User: The target is a helix-turn-helix domain-containing protein from Frankia.

Target sequence: MTEADYALELGRRLRAARNRRGLSLLDVQQRTHGRWTAGTLGAYERGSRTLRVHRLVELADLYDVPATLLVPPAAERRDVEALPPLVIDLRRLRKLPPTRTGPLRRWIAIVQVLRSDSSRDVLRLRRSDLQSLSRLYSTTPTTLYERLGAWGALVEPGEPVTAGHSRRRMPVARAHQQRS

Starting binder sequence: MSEKERKFQEFLEEIAKIVYRVKRKGIDEADEDALQDNATLFLQMFESATGDDLEEIVKYMRRMLEKIRRYFQ

A model of the two together, with the target as the first chain:
């Protein structure tokens, strides 16, 4: 998401919040005694002006909406598109020390609730998930991918995820045996 | 269980109740994305919380959950 795209999306979320309250731009101007003019608010909603944090918090309070629902994510990192589809092995994750994995485990718990995902064995990551997690860990998607692999938290491609999910997986004879 | 983990589990139960009701009413992909973005921001604040800040951050998170509930009806 570019900076221009960020402003447009913030503006759309502001307009949606105002409309959910049944307020016109003029209503907001009058309720705030001119602190927000209809013209200024309209410009923010169209994405043509920047909005400082304290002003955003004011509007969030006025509309009775969490400020965190108004704020779009920062610009996405494009290096994620080169990564393969990722699957987190939840059984292995539960065995890892919580010192580094606590944030990840809490994020997974929330995401599973949001998606109504009851799997206790795997979580399949969307591309946007890896970006969200990289923000949570203050790192890049590629570095986070490497950390997850090093922790042993990822399911390898083609590896069965559980015995109950193994429908049809025929091991092909790959020459991994040493010649003795 | 740590106090931080206990507070998270209580918060997760509240999230689950709200999400169940909101999804029964039907939400689109943009609403789901906003909820996930919000949850990520909550976690960033929650994970950075130390000592006395934890109580304030949890109070804020619960207040925002109530606003989310009302916002989606």
């Amino acid at each position: 998401m570019t900076e221009a795209d960020y402003a447009l999306e913030l503006g759309r979320r502001l307009r949606a919040a105002r409309n959910r309250r049944g307020l016109s731009l003029l209503d907001v101007q009058q309720r705030t005694h001119g602190r927000w003019t209809a013209g200024t608010l309209g410009a923010y909603e169209r994405g043509s002006r920047t909005l400082r944090v304290h002003r955003l918090v004011e509007l969030a309070d006025l509309y009775d909406v969490p400020a965190t629902l108004l704020v779009p994510p920062a610009a996405e990192r494009r290096d994620v598109e080169a990564l393969p589809p990722l699957v987190i092995d939840l059984r292995r994750l539960r065995k890892l020390p919580p010192t580094r994995t606590g944030p990840l485990r809490r994020w997974i718990a929330i995401v599973q609730v949001l998606r109504s995902d009851s799997s206790r064995d795997v979580l399949r990551l969307r591309r946007s998930d890896l970006q969200s997690l990289s923000r949570l860990y203050s790192t890049t998607p590629t570095t986070l991918y490497e950390r997850l692999g090093a922790w042993g938290a990822l399911v390898e491609p083609g590896e069965p995820v559980t015995a109950g999910h193994s429908r049809r997986r025929m091991p092909v004879a790959r020459a991994h045996q040493q010649r003795s | 269980m740590s106090e931080k983990e206990r507070k998270f589990q209580e918060f997760l139960e509240e999230i689950a109740k709200i999400v169940y009701r909101v999804k029964r009413k039907g939400i689109d992909e943009a609403d789901e994305d906003a909820l996930q973005d919000n949850a990520t921001l909550f976690l960033q604040m929650f994970e950075s919380a130390t000592g006395d800040d934890l109580e304030e951050i949890v109070k804020y998170m619960r207040r925002m959950l109530e606003k989310i509930r009302r916002y989606f009806q």

Model: Every structure and outcome discussed here is a model's prediction, not an experimental measurement.

User: Could F8Y strengthen the binder's hold on the target?

Model: No, it is predicted to reduce binding, so the starting design remains the current lead. Phe8, in the binder's first helix, rests against the target's Arg106, Ala109 and Ile110. Tyrosine stays against Arg106 and hydrogen-bonds to its backbone, but leaves Ala109 and Ile110. Here the new bond seems not to repay the lost nonpolar contact.

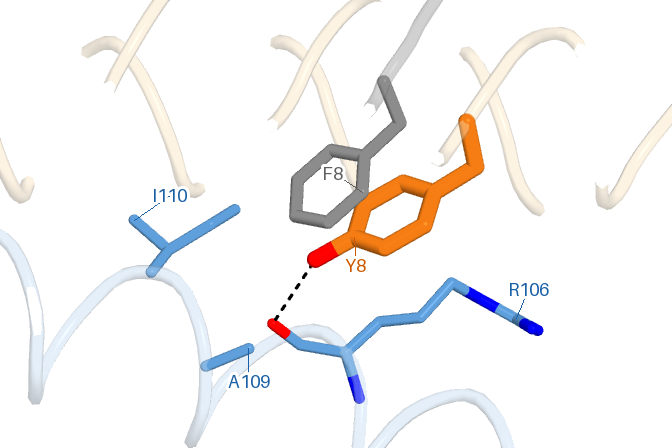
F8Y beside target Arg106, Ala109 and Ile110, with the old side chain gray, the new one orange and target residues blue. Only one of the repeated predictions is pictured each time, with dashes for its possible hydrogen bonds; the text follows the consensus of the predictions, so the two can differ.

User: Relative to the current lead, would E5Y raise or lower binding?

Model: Lower it, the prediction says, and the change is dropped. The binder's Glu5, also in the first helix, forms a salt bridge with target Arg106, which uncharged tyrosine only grazes. The binder's Leu43 and Phe46 also lose contact with target Ile110 and Arg106, respectively. A negative charge probably helps secure this region.

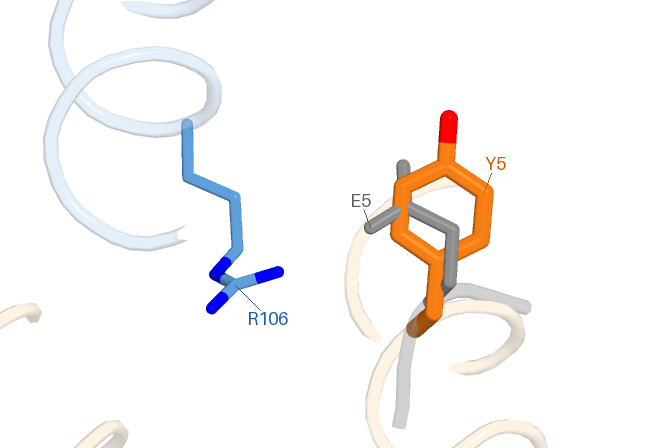
E5Y beside target Arg106.

User: How does a candidate with F8L, Q44L and E47D stack up against the current lead?

Model: Far behind it in predicted binding, so none is kept. Besides replacing Phe8, it alters the binder's second helix, where Gln44 hydrogen-bonds to the backbone of target Arg135 and touches Leu136, and Glu47 meets Pro103 and pairs with Arg106. Leucine cannot make that hydrogen bond, and aspartate has a shorter reach. But the candidate cannot be placed reliably on the target, so its contacts are unknown and no single change can be blamed.

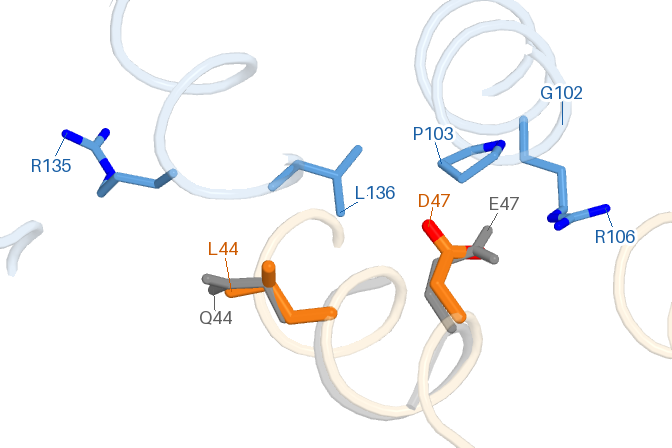
E47D and Q44L laid onto the earlier design's pose, near target Pro103, Arg106, Arg135 and Leu136.

User: Is N38S harmful or helpful?

Model: Neither, by the prediction, and the current lead stands. Asn38, in the binder's second helix, touches and hydrogen-bonds to target Thr68. The shorter serine only brushes Thr68 and Leu69. Either that bond matters little, or new contacts make up for it, from binder Gln44 to target Arg135 and binder Phe72 to target Arg20.

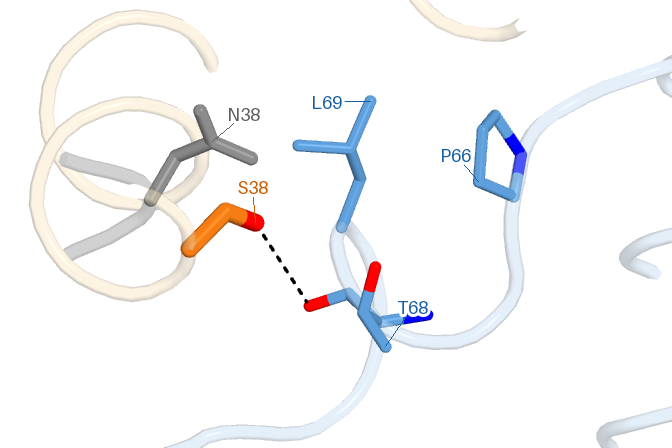
N38S near target Pro66, Thr68 and Leu69.

User: With Q44M, does the binder become less sticky toward the target?

Model: No, it is predicted to be about equally sticky, and Gln44 stays. Methionine gives up the hydrogen bond to target Arg135, keeps Leu136 and reaches Val53, both suitable partners for a nonpolar chain. The binder also shifts: its Glu32 gains a salt bridge to target Arg115, while its Lys23 and Gln36 lose hydrogen bonds. The exchanges appear to cancel.

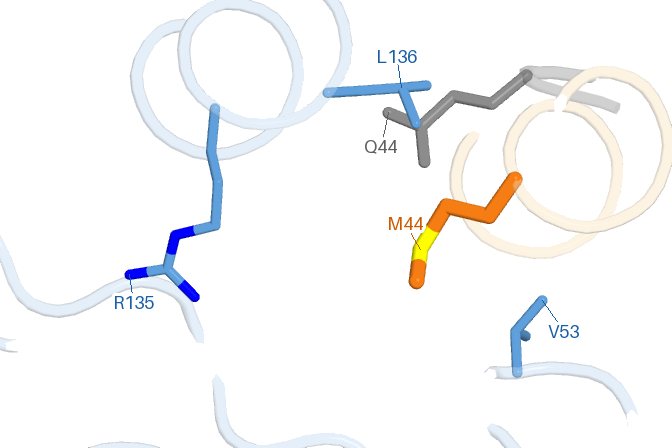
Q44M among target Val53, Arg135 and Leu136.

User: Could F8Y, L41N and R70Y together boost binding?

Model: No, predicted binding stays level, so they are set aside. The binder's Tyr8 again bonds to the backbone of target Arg106, this time retaining Ile110. Asn41 loses leucine's contact with target Thr68, and Tyr70, in the third helix, loses arginine's salt bridge to target Asp64. Elsewhere, binder Phe11 gains target Ile110, and binder Ala30 gains target Arg12 and Arg13. The cost of F8Y evidently depends on context, though what offsets it is unclear.

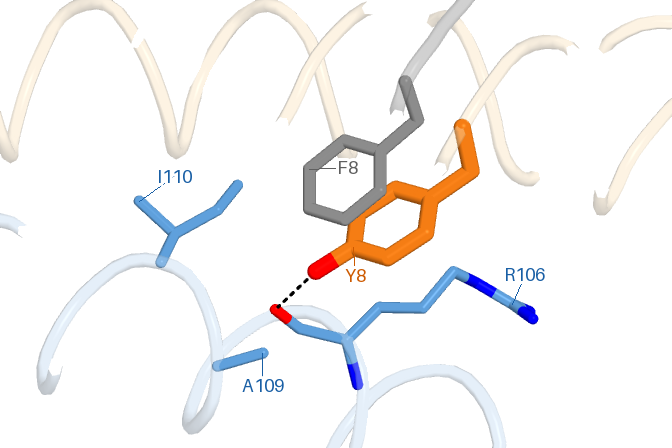
F8Y in this combined candidate, with target Arg106, Ala109 and Ile110.

User: Would F8L alone raise or lower binding?

Model: Lower it sharply, according to the prediction, so Phe8 stays. Leucine touches target Arg106 but misses Ala109 and Ile110. The binder's Glu5 and Phe46 also lose their links to Arg106, and its Leu12 loses Ala109. Leucine is hydrophobic too, so the broad aromatic ring is probably what holds this patch together. This change could by itself account for the earlier drop with Q44L and E47D.

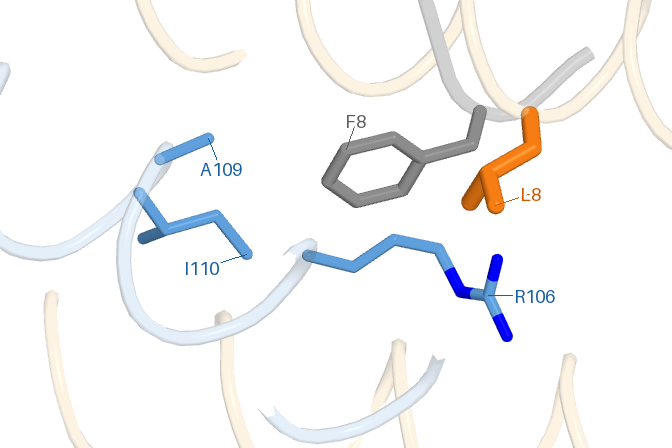
F8L facing target Arg106, Ala109 and Ile110.

User: How does D37Y compare with the current lead?

Model: Roughly level in predicted binding, and it is not adopted. Asp37, in the binder's second helix, hardly reaches target Pro73, whereas tyrosine lies against both Val71 and Pro73. Aromatic rings often sit well on proline, yet the added contact brings no clear benefit here.

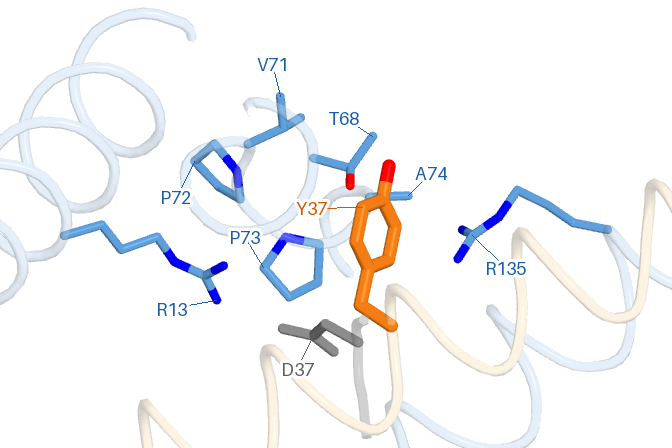
D37Y near target Thr68, Val71, Pro72 and Pro73.

User: Does A34L help or harm?

Model: Neither, the model suggests, so Ala34 stays. This second-helix alanine only skims target Arg13 and Leu69. Leucine makes proper contact with Leu69, and binder Leu35 gains target Leu114. However, the binder's Tyr71 loses Leu69 and its Lys67 loses target Pro66, so contact may simply be redistributed.

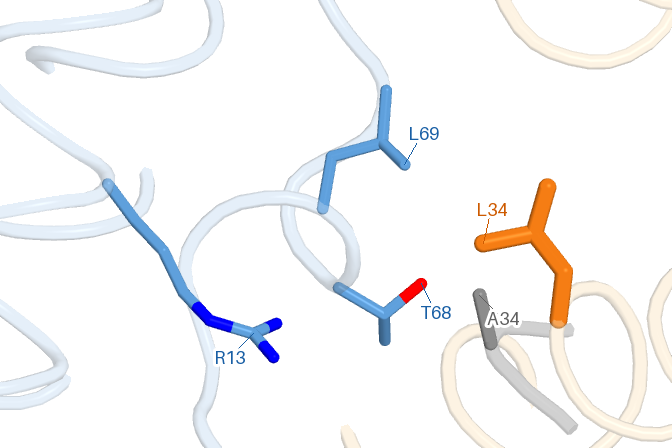
A34L near target Arg13, Thr68 and Leu69.

User: Does I15Y make the binder less sticky?

Model: No, it is predicted to become stickier, and this candidate becomes the current lead. Ile15, in the binder's first helix, touches target Ile110. Tyrosine keeps that contact and extends to Val113. The larger ring probably covers more of the hydrophobic face of this target helix.

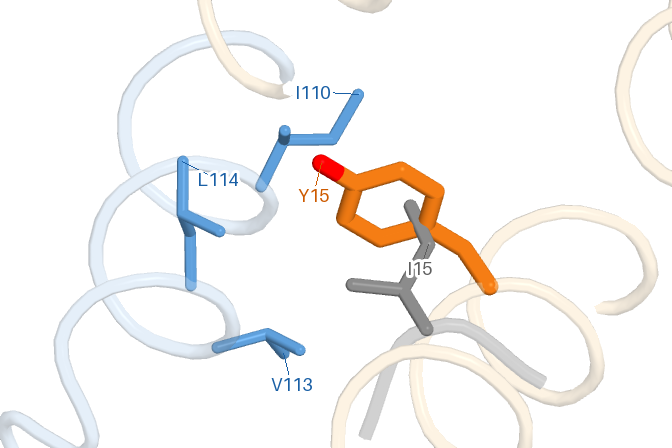
I15Y against target Ile110, Val113 and Leu114.

User: Could adding M64Q improve binding?

Model: No, it is expected to stay level, and the change is not kept. In the current lead, Met64 in the binder's third helix has no lasting contact with the target. Glutamine could form hydrogen bonds, but only grazes target Asp61 and Pro66, so little is lost or gained.

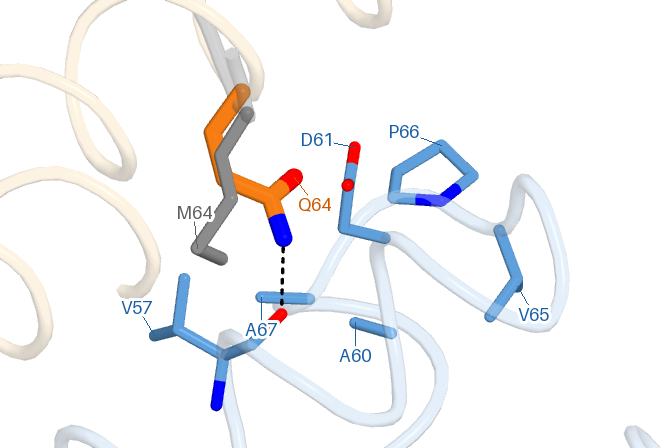
M64Q near target Asp61, Val65 and Pro66, with the old binder laid onto the new pose.

User: Would I57T be expected to raise or lower binding?

Model: Neither; the prediction is about the same, and Ile57 stays. Neither isoleucine nor the smaller, more polar threonine consistently reaches the target from this third-helix position, which probably explains the indifference.

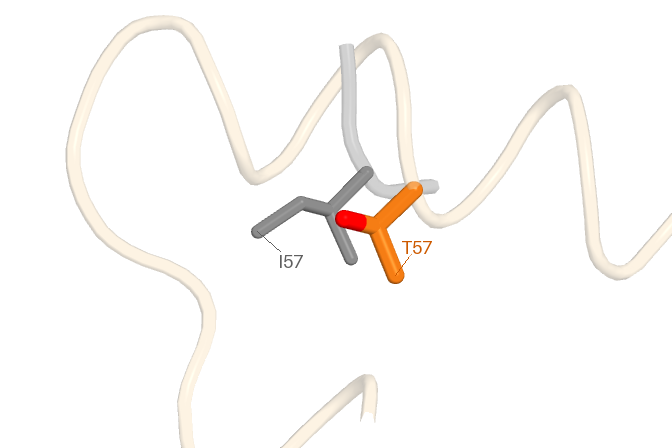
I57T, with no target residue close enough to be drawn.

User: How does a candidate with F8Y, E32G and E47G stack up?

Model: Far behind the current lead in predicted binding, so it is discarded. The binder's Tyr8 bonds to the backbone of target Arg106 but lacks phenylalanine's contacts with Ala109 and Ile110. Gly47 loses glutamate's contact with target Pro103 and its salt bridge to Arg106. Position 32 only brushes target Leu114 before and after. Glycines may also destabilize the binder's second helix, but these effects cannot be separated.

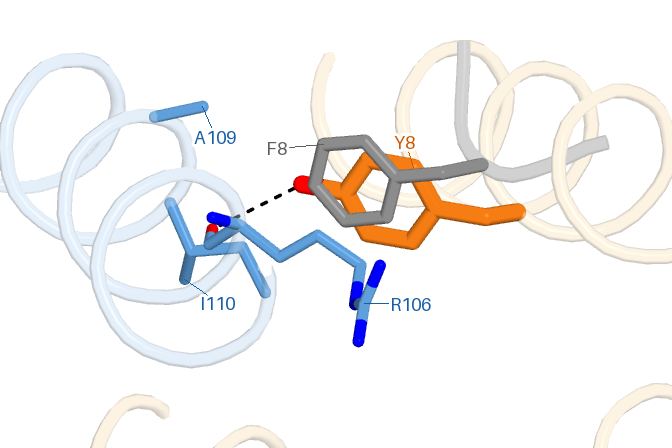
F8Y in the glycine-bearing candidate, with target Arg106, Ala109 and Ile110.

User: Are Y60L, M64Q and I68L together harmful or helpful?

Model: Helpful to predicted binding, and all are carried into the new current lead. They lie in the binder's third helix, where Tyr60 and Met64 have no stable target contact. Leu60 now meets target Val57 and Asp61. Gln64 nestles against target Val57, Pro66 and Ala67, and hydrogen-bonds to the backbone of Val65 and Ala67. Position 68 moves from target Leu69 to Pro66. Elsewhere, binder Glu32 gains a salt bridge to target Arg126, while binder Asn38 loses its bond to target Thr68.

M64Q alone makes no clear difference, so the leucines may let this helix settle where glutamine can reach the backbone. The credit belongs to the combination.

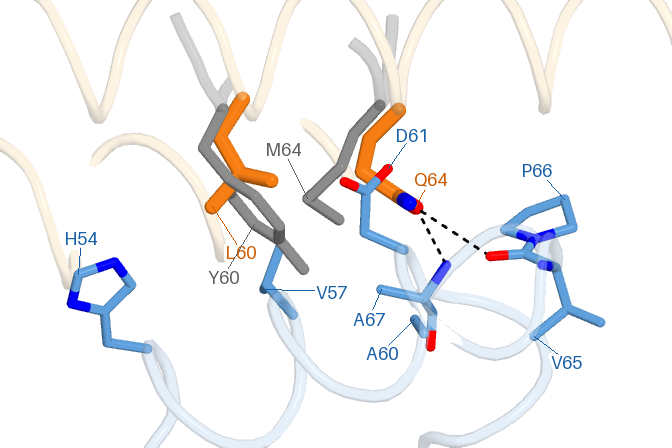
M64Q and Y60L near target Val57, Asp61, Val65, Pro66 and Ala67, with the old binder laid onto the new pose.

User: With Q36L, Q44I and I57T, does the binder become less sticky?

Model: No, about equally sticky in the model, so the current lead is unchanged. The binder's Gln36 touches target Leu114 and hydrogen-bonds to Arg115 and Asp129; leucine instead leans on Trp107, Val111 and Asp129. Ile44 keeps glutamine's present contact with target Val53 and adds Arg135 and Leu136, while Thr57 merely grazes target His54. The binder's Glu29 and Asp33 also gain salt bridges to target Arg126. These gains seem only to balance the losses.

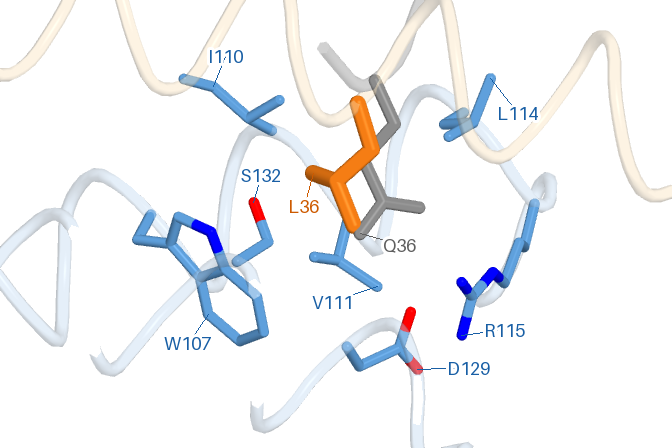
Q36L among target Trp107, Val111, Leu114, Arg115 and Asp129.

User: Could M45I boost binding?

Model: No, it is predicted to reduce binding greatly, so Met45 stays. From the binder's second helix, both methionine and isoleucine touch target Val53, His54 and Val57, so those contacts do not explain the drop. The binder's Met61 does lose target Val57, and its Glu47 loses some contact with target Arg106. Possibly the stiff, branched isoleucine fits less well than flexible methionine and disturbs its neighbors.

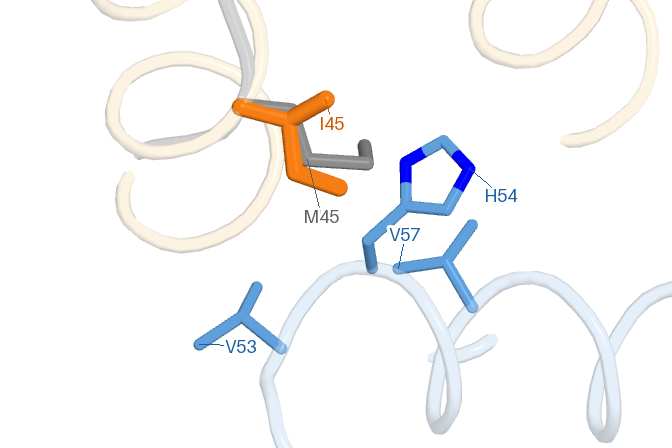
M45I against target Val53, His54 and Val57.

User: Which design is best overall?

Model: The one carrying I15Y, Y60L, M64Q and I68L. Its predicted binding is far better than the starting design's, and its interface is modelled with confidence.

Final binder sequence: MSEKERKFQEFLEEYAKIVYRVKRKGIDEADEDALQDNATLFLQMFESATGDDLEEIVKLMRRQLEKLRRYFQ

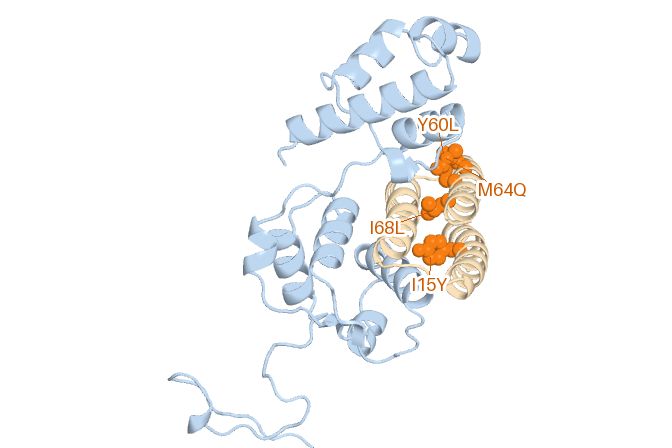
The whole final complex, with the target pale blue, the binder pale orange and the side chains that differ from the start as orange spheres.

User: What does this target want from a binder?

Model: The predictions favor covering the target helix from Arg106 to Leu114 with large, mostly hydrophobic side chains: the binder's Phe8 and Tyr15, accompanied by Leu12 and Leu43. They also favor acidic partners for target Arg106, namely binder Glu5 and probably Glu47, which is only changed in combinations.

Across target Val53 to Ala67, they favor a flexible methionine at binder position 45, and Leu60, Gln64 and Leu68 as a set, pairing nonpolar contact with hydrogen bonds to the target's backbone. Binder positions 34, 37, 38, 44 and 57 tolerate the replacements tried, without clear gain.

They argue against leucine at binder position 8, and usually tyrosine there too, against trading Glu5 for tyrosine, and against isoleucine at 45. Shortening or removing the Glu47 side chain also looks risky, though that evidence is tangled with other changes.